# Reading a nanobody interface on oyster glutathione peroxidase

The target is glutathione peroxidase from the oyster Crassostrea gigas. Its binding site combines an exposed strand, neighbouring helices and loops rich in charged residues.

Target sequence: MTADVYTNISRPVATASKAVRFTYQYHQLNAYVGEDSHLRVMGFPCNQFGHQEPADNATELFNGLKYVRPGSDFVPTFDIMGIGDVNGEKESFVYTYLKERCRLPDEAKFNPHESFWKTFKIRDVVWNFEKFLVDSNGVPVLRFLSTVEPMDILKISKLLLNDPSCNSCLETELKILESKYPKK

Starting nanobody: EVQLVESGGGLVQPGGSLTLSCAASGSTFGITDMAWYRQAPGKKRELVAGISRGGNTDYMDSVKGRFTISRDNAKNSVYLQMNSLRAEDTAVYYCTATKAYGGYLIYFNYWGQGTLVTVSS

Co-folded model of the target and the binder:
């Protein structure tokens, strides 16, 4: 039984930009999977946000993580999937599946002028490091926007491992987590 | 927690009409999108229609012009008017509601138990 996080991750770039503001989460993804062998992360390198200068192949990707950003000899201990799109005409059908079952409402803010896909859909992934939490049956249960950190999701994932049918348990933890991310 | 109860399914002849209803109860504050999905025997569950709190709608291509989704925010209810029904519309139809937490940073999906629609002569 596993609880899987699917997250679109930024590709390493040398310069500061909006695309790199969440690259500190790479360390948290390692820590997250280190907490329990039943916690898994599926990282999808994606070039569609923030005018990234992306790696063209796996070697460039891993070298960028190690030497550039986050740097300091970083080695991911979670699964890195193939480089690809999460939105638009060439989007991975994994992301078609996730987005179809974990909708992002109209009220989510979005700036299409920073996007690199030609056909915008209102429920598309809106930035790097969005996370979909998927239960052991392959059902996406929760969607987290970029600012919600992997270590904040940890307790919710452990609840899914122990009692996937307890919506009230999950709601209680979501309300606790909500206090860290106030509405203002 | 949110509970969703679908109703209105049944047997109908091709070309006929049905209205599905779904009421959300419990901790309904923060519900954003509501939607209808369907699953035919041996097929994957697919989105039929969705509607935002503000009334923006989306439909799968094969139902455009035949189905209309609507909602009543005061009743926390969503409806699917299905016209010109075809045999391929036979499926279990599921109501969903998405609830937002943390200033619209976290989205949790609730699912109903489903209501069967059978289109057969």
């Amino acid at each position: 039984m596993t609880a899987d996080v699917y997250t679109n991750i930024s590709r390493p770039v040398a310069t500061a930009s909006k695309a790199v503001r969440f690259t500190y989460q790479y360390h948290q993804l390692n820590a997250y999977v280190g907490e329990d062998s039943h916690l898994r992360v599926m990282g999808f390198p994606c070039n569609q946000f923030g005018h990234q200068e992306p790696a063209d192949n796996a070697t460039e990707l891993f070298n960028g993580l190690k030497y550039v950003r986050p740097g300091s000899d970083f080695v991911p201990t979670f699964d890195i999937m193939g480089i690809g799109d999460v939105n638009g005409e060439k989007e991975s059908f994994v992301y078609t599946y996730l987005k179809e079952r974990c909708r992002l409402p109209d009220e989510a803010k979005f700036n299409p002028h920073e996007s690199f896909w030609k056909t915008f859909k209102i429920r598309d992934v809106v930035w790097n490091f969005e996370k979909f939490l998927v239960d052991s049956n392959g059902v996406p249960v929760l969607r987290f926007l970029s600012t919600v950190e992997p270590m904040d999701i940890l307790k919710i994932s452990k609840l899914l491992l122990n009692d996937p049918s307890c919506n009230s348990c999950l709601e209680t933890e979501l309300k606790i987590l909500e206090s860290k991310y106030p509405k203002k | 927690e949110v509970q969703l109860v679908e109703s209105g399914g049944g047997l109908v002849q091709p070309g006929g009409s049905l209205t599905l209803s779904c009421a959300a109860s419990g901790s309904t504050f923060g519900i954003t999108d509501m939607a209808w999905y369907r699953q035919a025997p041996g097929k994957k569950r697919e989105l039929v229609a969705g509607i935002s709190r503000g009334g923006n709608t989306d439909y799968m291509d094969s139902v455009k012009g035949r189905f209309t989704i609507s909602r009543d925010n005061a009743k926390n209810s969503v409806y699917l008017q299905m016209n010109s029904l075809r045999a391929e519309d036979t499926a279990v139809y599921y109501c969903t509601a998405t609830k937002a937490y943390g200033g619209y940073l976290i989205y949790f999906n609730y699912w109903g138990q489903g209501t069967l629609v059978t289109v057969s002569s």

Numbering runs sequentially along each chain, without an antibody numbering scheme. All structures and outcomes here are computed, and none is confirmed by experiment. Each design edits the baseline, the best binder so far, and is compared with it.

## Design 1

Q: Any binding penalty from G54Y?

A: None predicted, and no bonus either. In CDR2, glycine grazes target E107, while tyrosine rests against target D106 and E107 without apparent benefit. The baseline stays.

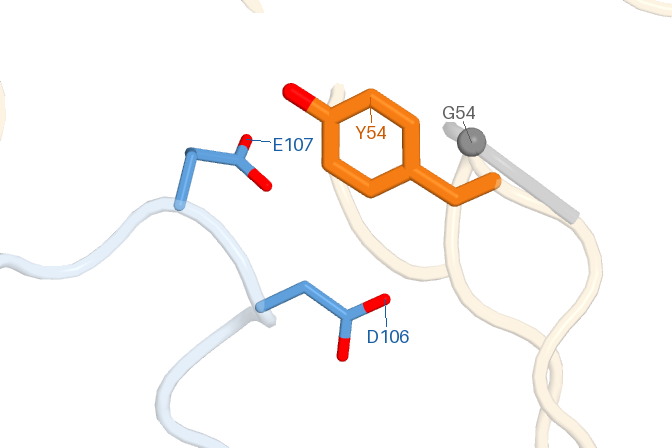
G54Y beside target D106 and E107, with the old side chain gray, the new one orange and target residues blue. Each close-up shows one of several predicted models, with close polar atoms joined by dashes; the discussion ignores those that don't recur across predictions.

## Design 2

Q: Would K99D be a step backward for this binder?

A: Yes, predicted binding worsens. This CDR3 lysine forms a salt bridge with target E171. Aspartate plausibly repels that glutamate, though the edited binder cannot be placed reliably. We keep lysine.

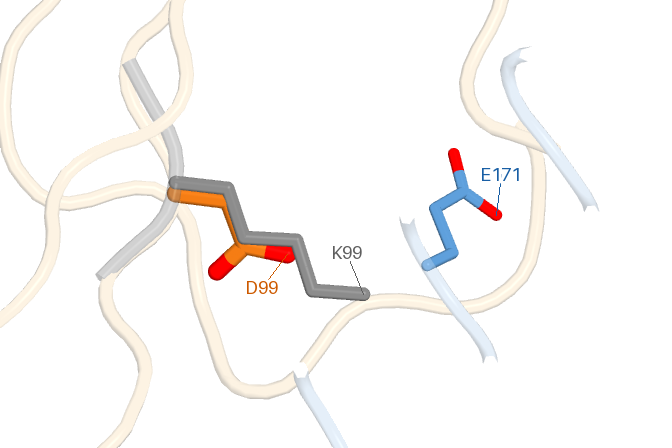
K99D with target E171.

## Design 3

Q: What consequence does Y107I + F108R have for binding?

A: Predicted binding becomes stronger. In CDR3, isoleucine keeps the backbone hydrogen bond to target R143 but gives up target L104 and L145. Arginine retains phenylalanine's contact with target L142 and L170 and adds a salt bridge to target E171. Its long, charge-tipped chain may suit a greasy patch bordering an acid, but neither edit is tested alone. This becomes the baseline.

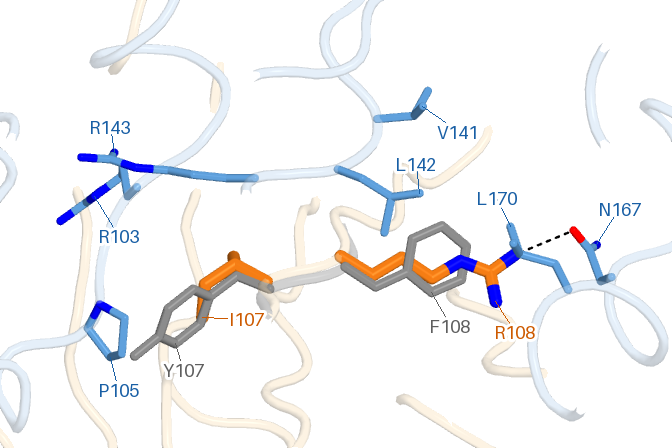
Y107I + F108R with target P105, L142, R143 and L170.

## Design 4

Q: Before Y101V + I107L goes on the order sheet, does it hurt binding?

A: Yes, predicted binding suffers badly. Binder Y101 hydrogen-bonds to target E171 and lies along that helix, while binder I107 touches target P105. The edited complex is too uncertain to show which change matters, and both are dropped.

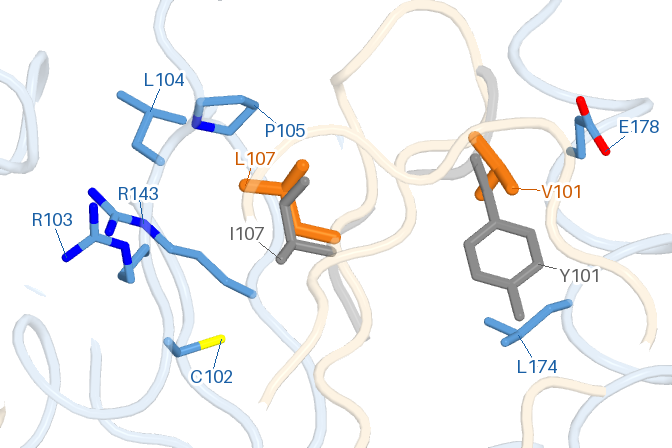
Y101V + I107L with target P105, R143, L174 and E178.

## Design 5

Q: Any binding penalty from K99Y?

A: The prediction shows neither penalty nor bonus. The salt bridge to target E171 disappears, and tyrosine only brushes target K175. That bridge seems dispensable, perhaps because binder R108 also pairs with the same glutamate. The baseline stands.

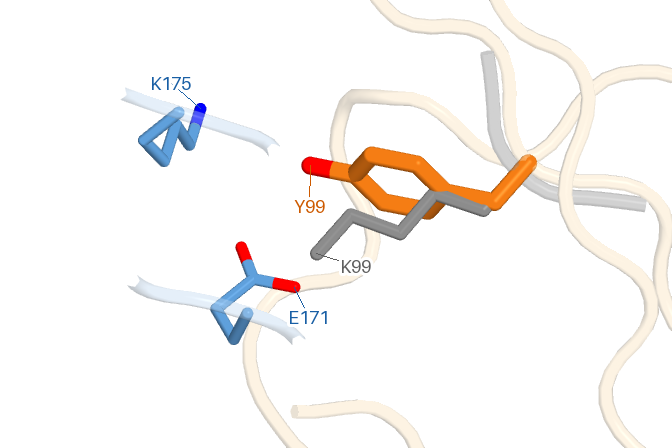
K99Y with target E171 and K175.

## Design 6

Q: Would Y101K + I106L be a step backward?

A: Yes, modelled binding worsens. Lysine replaces tyrosine's hydrogen bond with salt bridges to target E171 and E178, but binder K99 loses its own. Leucine keeps target F144 and L174 while losing target L177 and E178. The new charge pairs may not repay the lost fit, and we keep neither edit.

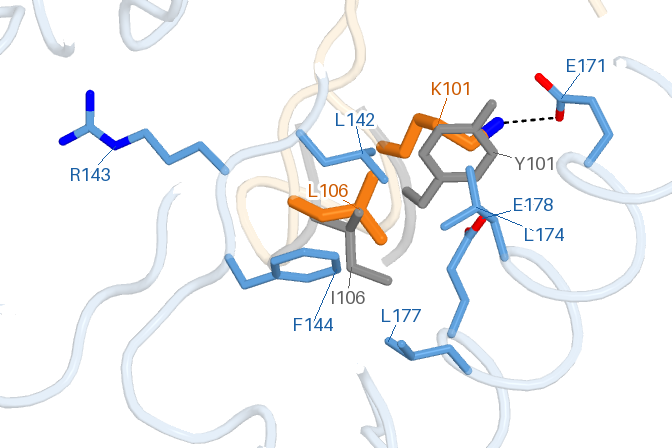
Y101K + I106L with target F144, E171, L174, L177 and E178.

## Design 7

Q: What does G102A + I107V do to binding?

A: Predicted binding is essentially unchanged. In CDR3, alanine touches target E178 but loses glycine's backbone bond to target K184. Valine adds contact with target L104 and R143. Gains and losses may cancel, and the baseline stays.

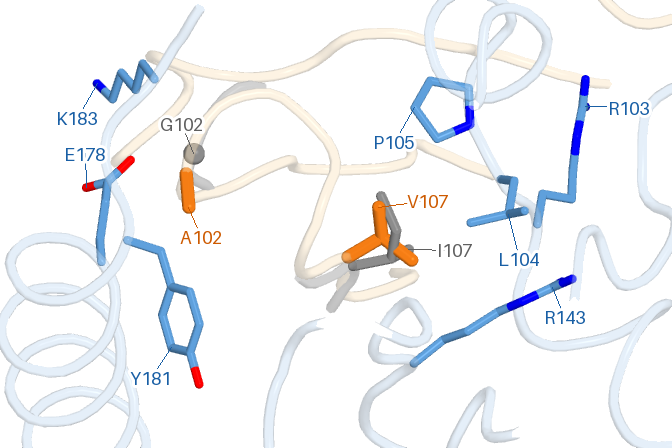
G102A + I107V with target L104, P105, R143 and E178.

## Design 8

Q: Before we order G102D + I107L, does it hurt binding?

A: Yes, severely in the prediction, and no trustworthy arrangement emerges. Binder G102 had bonded through its backbone to target E178 and K184, and binder I107 to target R143. Aspartate might repel the glutamate, though its effect is not isolated. Both edits are dropped.

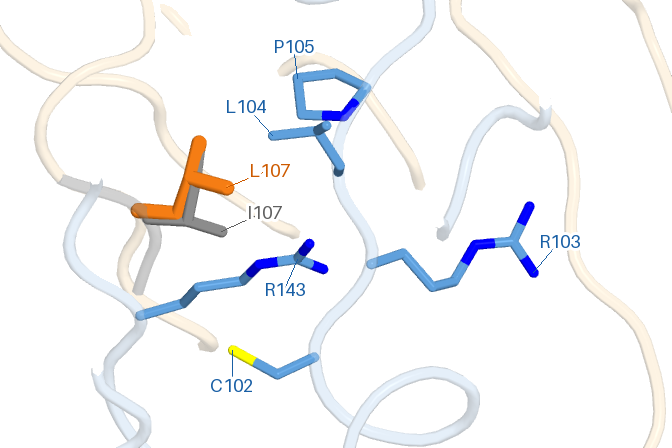
I107L with target L104, P105 and R143.

## Design 9

Q: Any binding penalty from L105T + I107L?

A: None computed, and no bonus, so the baseline holds. Threonine loses target V148, leucine gains target L104, and both CDR3 positions keep their backbone bonds. Since I107L is tolerated here, suspicion in designs 4 and 8 falls on Y101V and G102D.

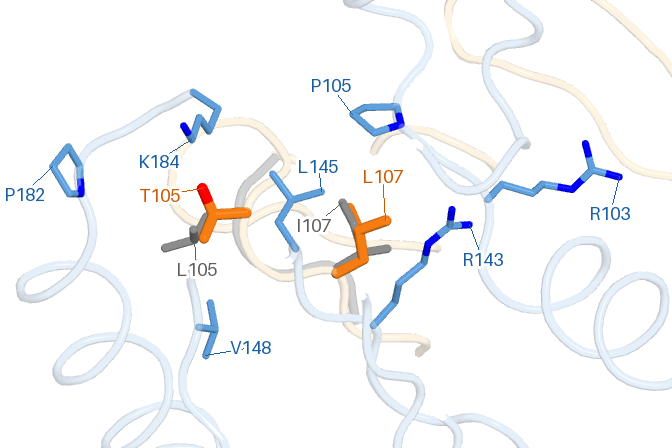
L105T + I107L with target P105, R143, L145 and V148.

## Design 10

Q: Would S52N + N109Q be a step backward?

A: No, the prediction is more like standing still. In CDR2, asparagine preserves serine's hydrogen bond to target D106. In CDR3, glutamine loses target R101 and C102 but keeps the backbone bond to target V141, suggesting that the original side chain contributes little. Nothing carries forward.

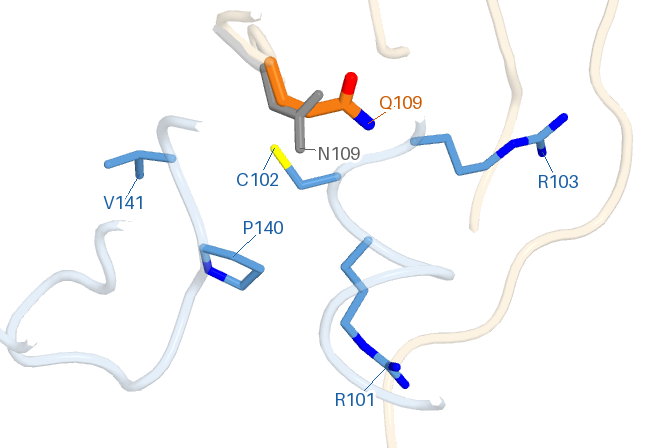
N109Q with target R101, C102 and V141.

## Design 11

Q: What consequence does K99P + N109R have?

A: Predicted binding becomes weaker. Proline forfeits the bridge to target E171, and arginine keeps target R101 but loses target C102 and V141. Binder Y101 and G102 also lose contact with target E178, so proline may distort the loop, though either edit could be responsible. The baseline stays.

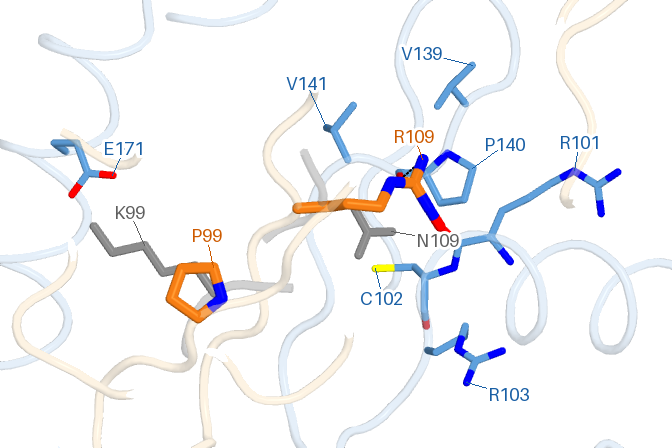
K99P + N109R with target R101, C102, V141 and E171.

## Design 12

Q: Before D33N + I107V goes on the order sheet, does it hurt binding?

A: No, it is predicted to help. In CDR1, asparagine exchanges salt bridges to target R103 and R123 for a hydrogen bond to the backbone of target L104. Valine shifts contact from target P105 to L104 and R143. A neutral amide may be cheaper to bury than a charge, but the credit belongs to the pair, which joins the baseline.

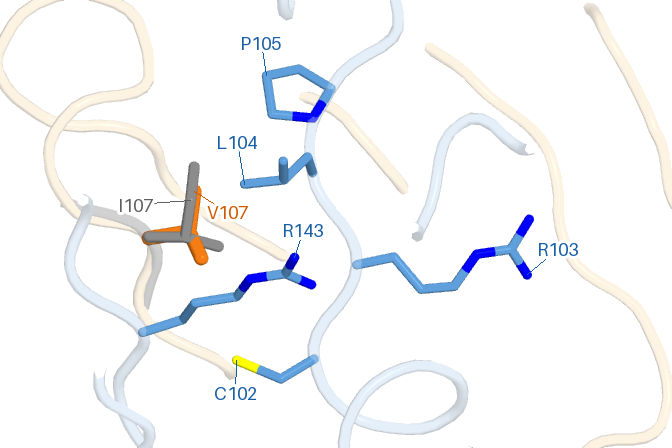
I107V with target L104, P105 and R143.

## Design 13

Q: Any binding penalty from N109L?

A: None; it's a large predicted bonus. Asparagine's hydrogen bonds to the backbone of target R101 and P140 go. Leucine nestles against target R101, C102 and V141, keeping the backbone bond to the last. This spot apparently prefers nonpolar contact to polar bonds. Leucine enters the baseline.

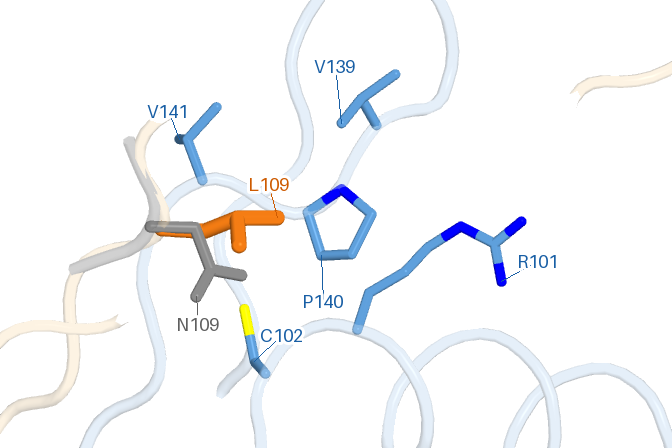
N109L with target R101, C102, P140 and V141.

## Design 14

Q: Would R53W + G102L be a step backward?

A: Yes, predicted binding worsens sharply. In CDR2, tryptophan sacrifices the salt bridge to target E107 and merely skims target D106. Leucine meets target E178, Y181 and P182 but loses the backbone bond to target K184. Added bulk seems a poor substitute for those polar links, and both edits are discarded.

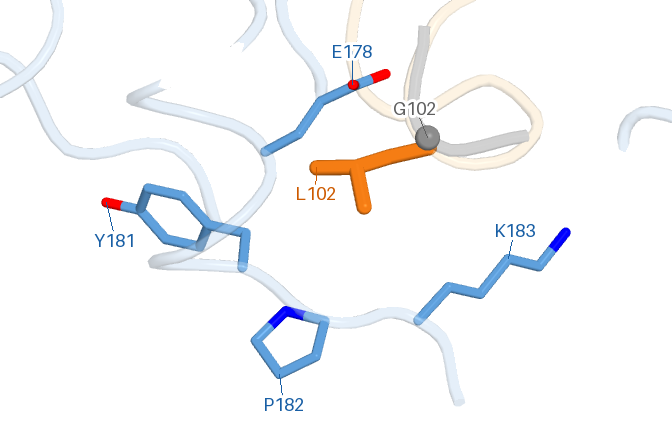
G102L with target E178, Y181 and P182.

## Design 15

Q: What does S27F do to binding?

A: Modelled binding becomes much weaker. This CDR1 serine hardly reaches target E171, and phenylalanine finds no lasting partner, so local contacts don't explain the drop. Binder T32, N33 and S52 lose contacts, possibly reflecting a wider shift. Serine stays.

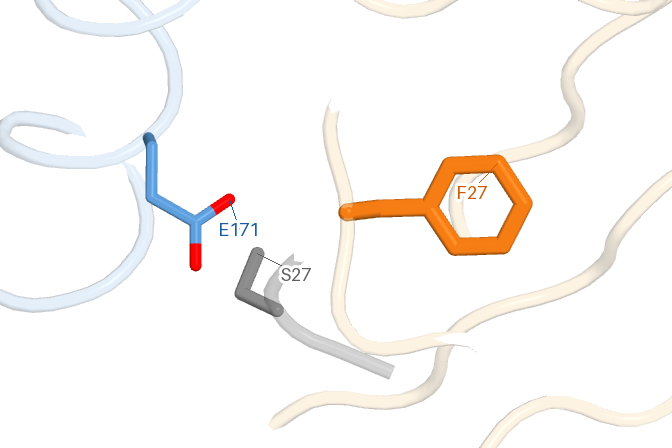
S27F with target E171.

## Design 16

Q: Before we order S52D + D58G, does it hurt binding?

A: Yes, predicted binding suffers greatly. Aspartate replaces a hydrogen bond to target D106 with neighbouring negative charges, while glycine removes salt bridges to target R103 and R123. Either could spoil the charge match in CDR2, and neither is kept.

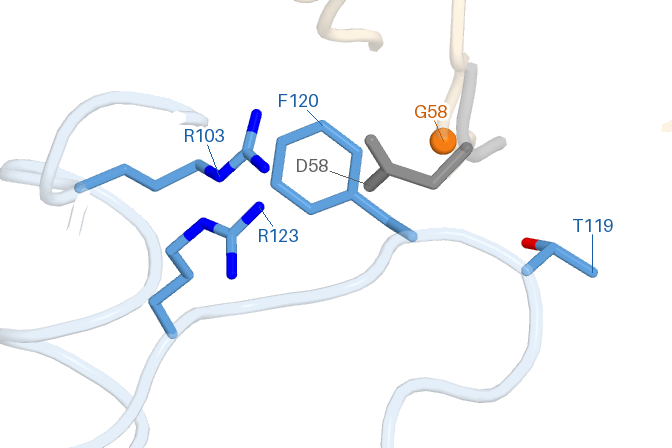
D58G with target R103, F120 and R123.

## Design 17

Q: Any binding penalty from N33D + G102A?

A: Yes, a large predicted penalty. Aspartate regains a bridge to target R103 but loses the bond to target L104, and alanine again loses target K184. Designs 7 and 12 suggest that losing asparagine matters, without isolating it. The baseline stands.

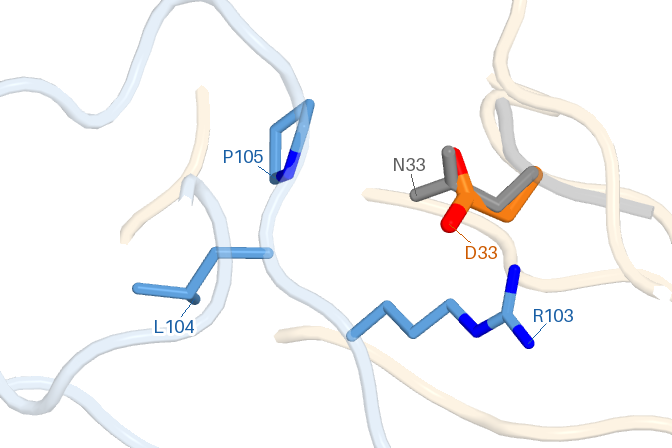
N33D with target R103, L104 and P105.

## What the target wants

The best overall is design 13, which carries D33N + Y107V + F108R + N109L and is predicted to bind far better than the start, with a confidently modelled interface.

Final sequence: EVQLVESGGGLVQPGGSLTLSCAASGSTFGITNMAWYRQAPGKKRELVAGISRGGNTDYMDSVKGRFTISRDNAKNSVYLQMNSLRAEDTAVYYCTATKAYGGYLIVRLYWGQGTLVTVSS

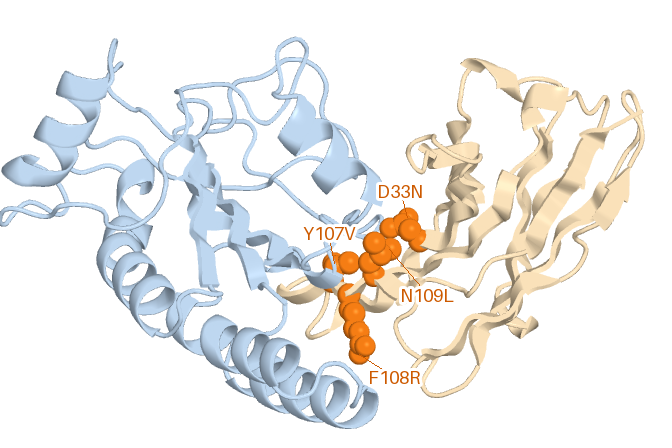
The final complex, with the target pale blue, the binder pale orange and side chains that differ from the start as orange spheres.

The predictions favor a CDR3 whose backbone at 105, 107 and 109 bonds to target L145, R143 and V141. Nonpolar leucine at binder 109 is the clearest gain. Paired edits also support a compact aliphatic residue at binder 107, arginine at 108 facing target E171, and neutral asparagine at binder 33.

They favor keeping binder Y101, G102 and I106 against the target helix, and binder S52, R53 and D58 matched to the charged loops, though this evidence also comes from pairs. They argue against acids facing acids at binder 52, 99 and 102, phenylalanine at 27, and probably proline at 99 or bulk at 102. Extra contact alone does not ensure better predicted binding.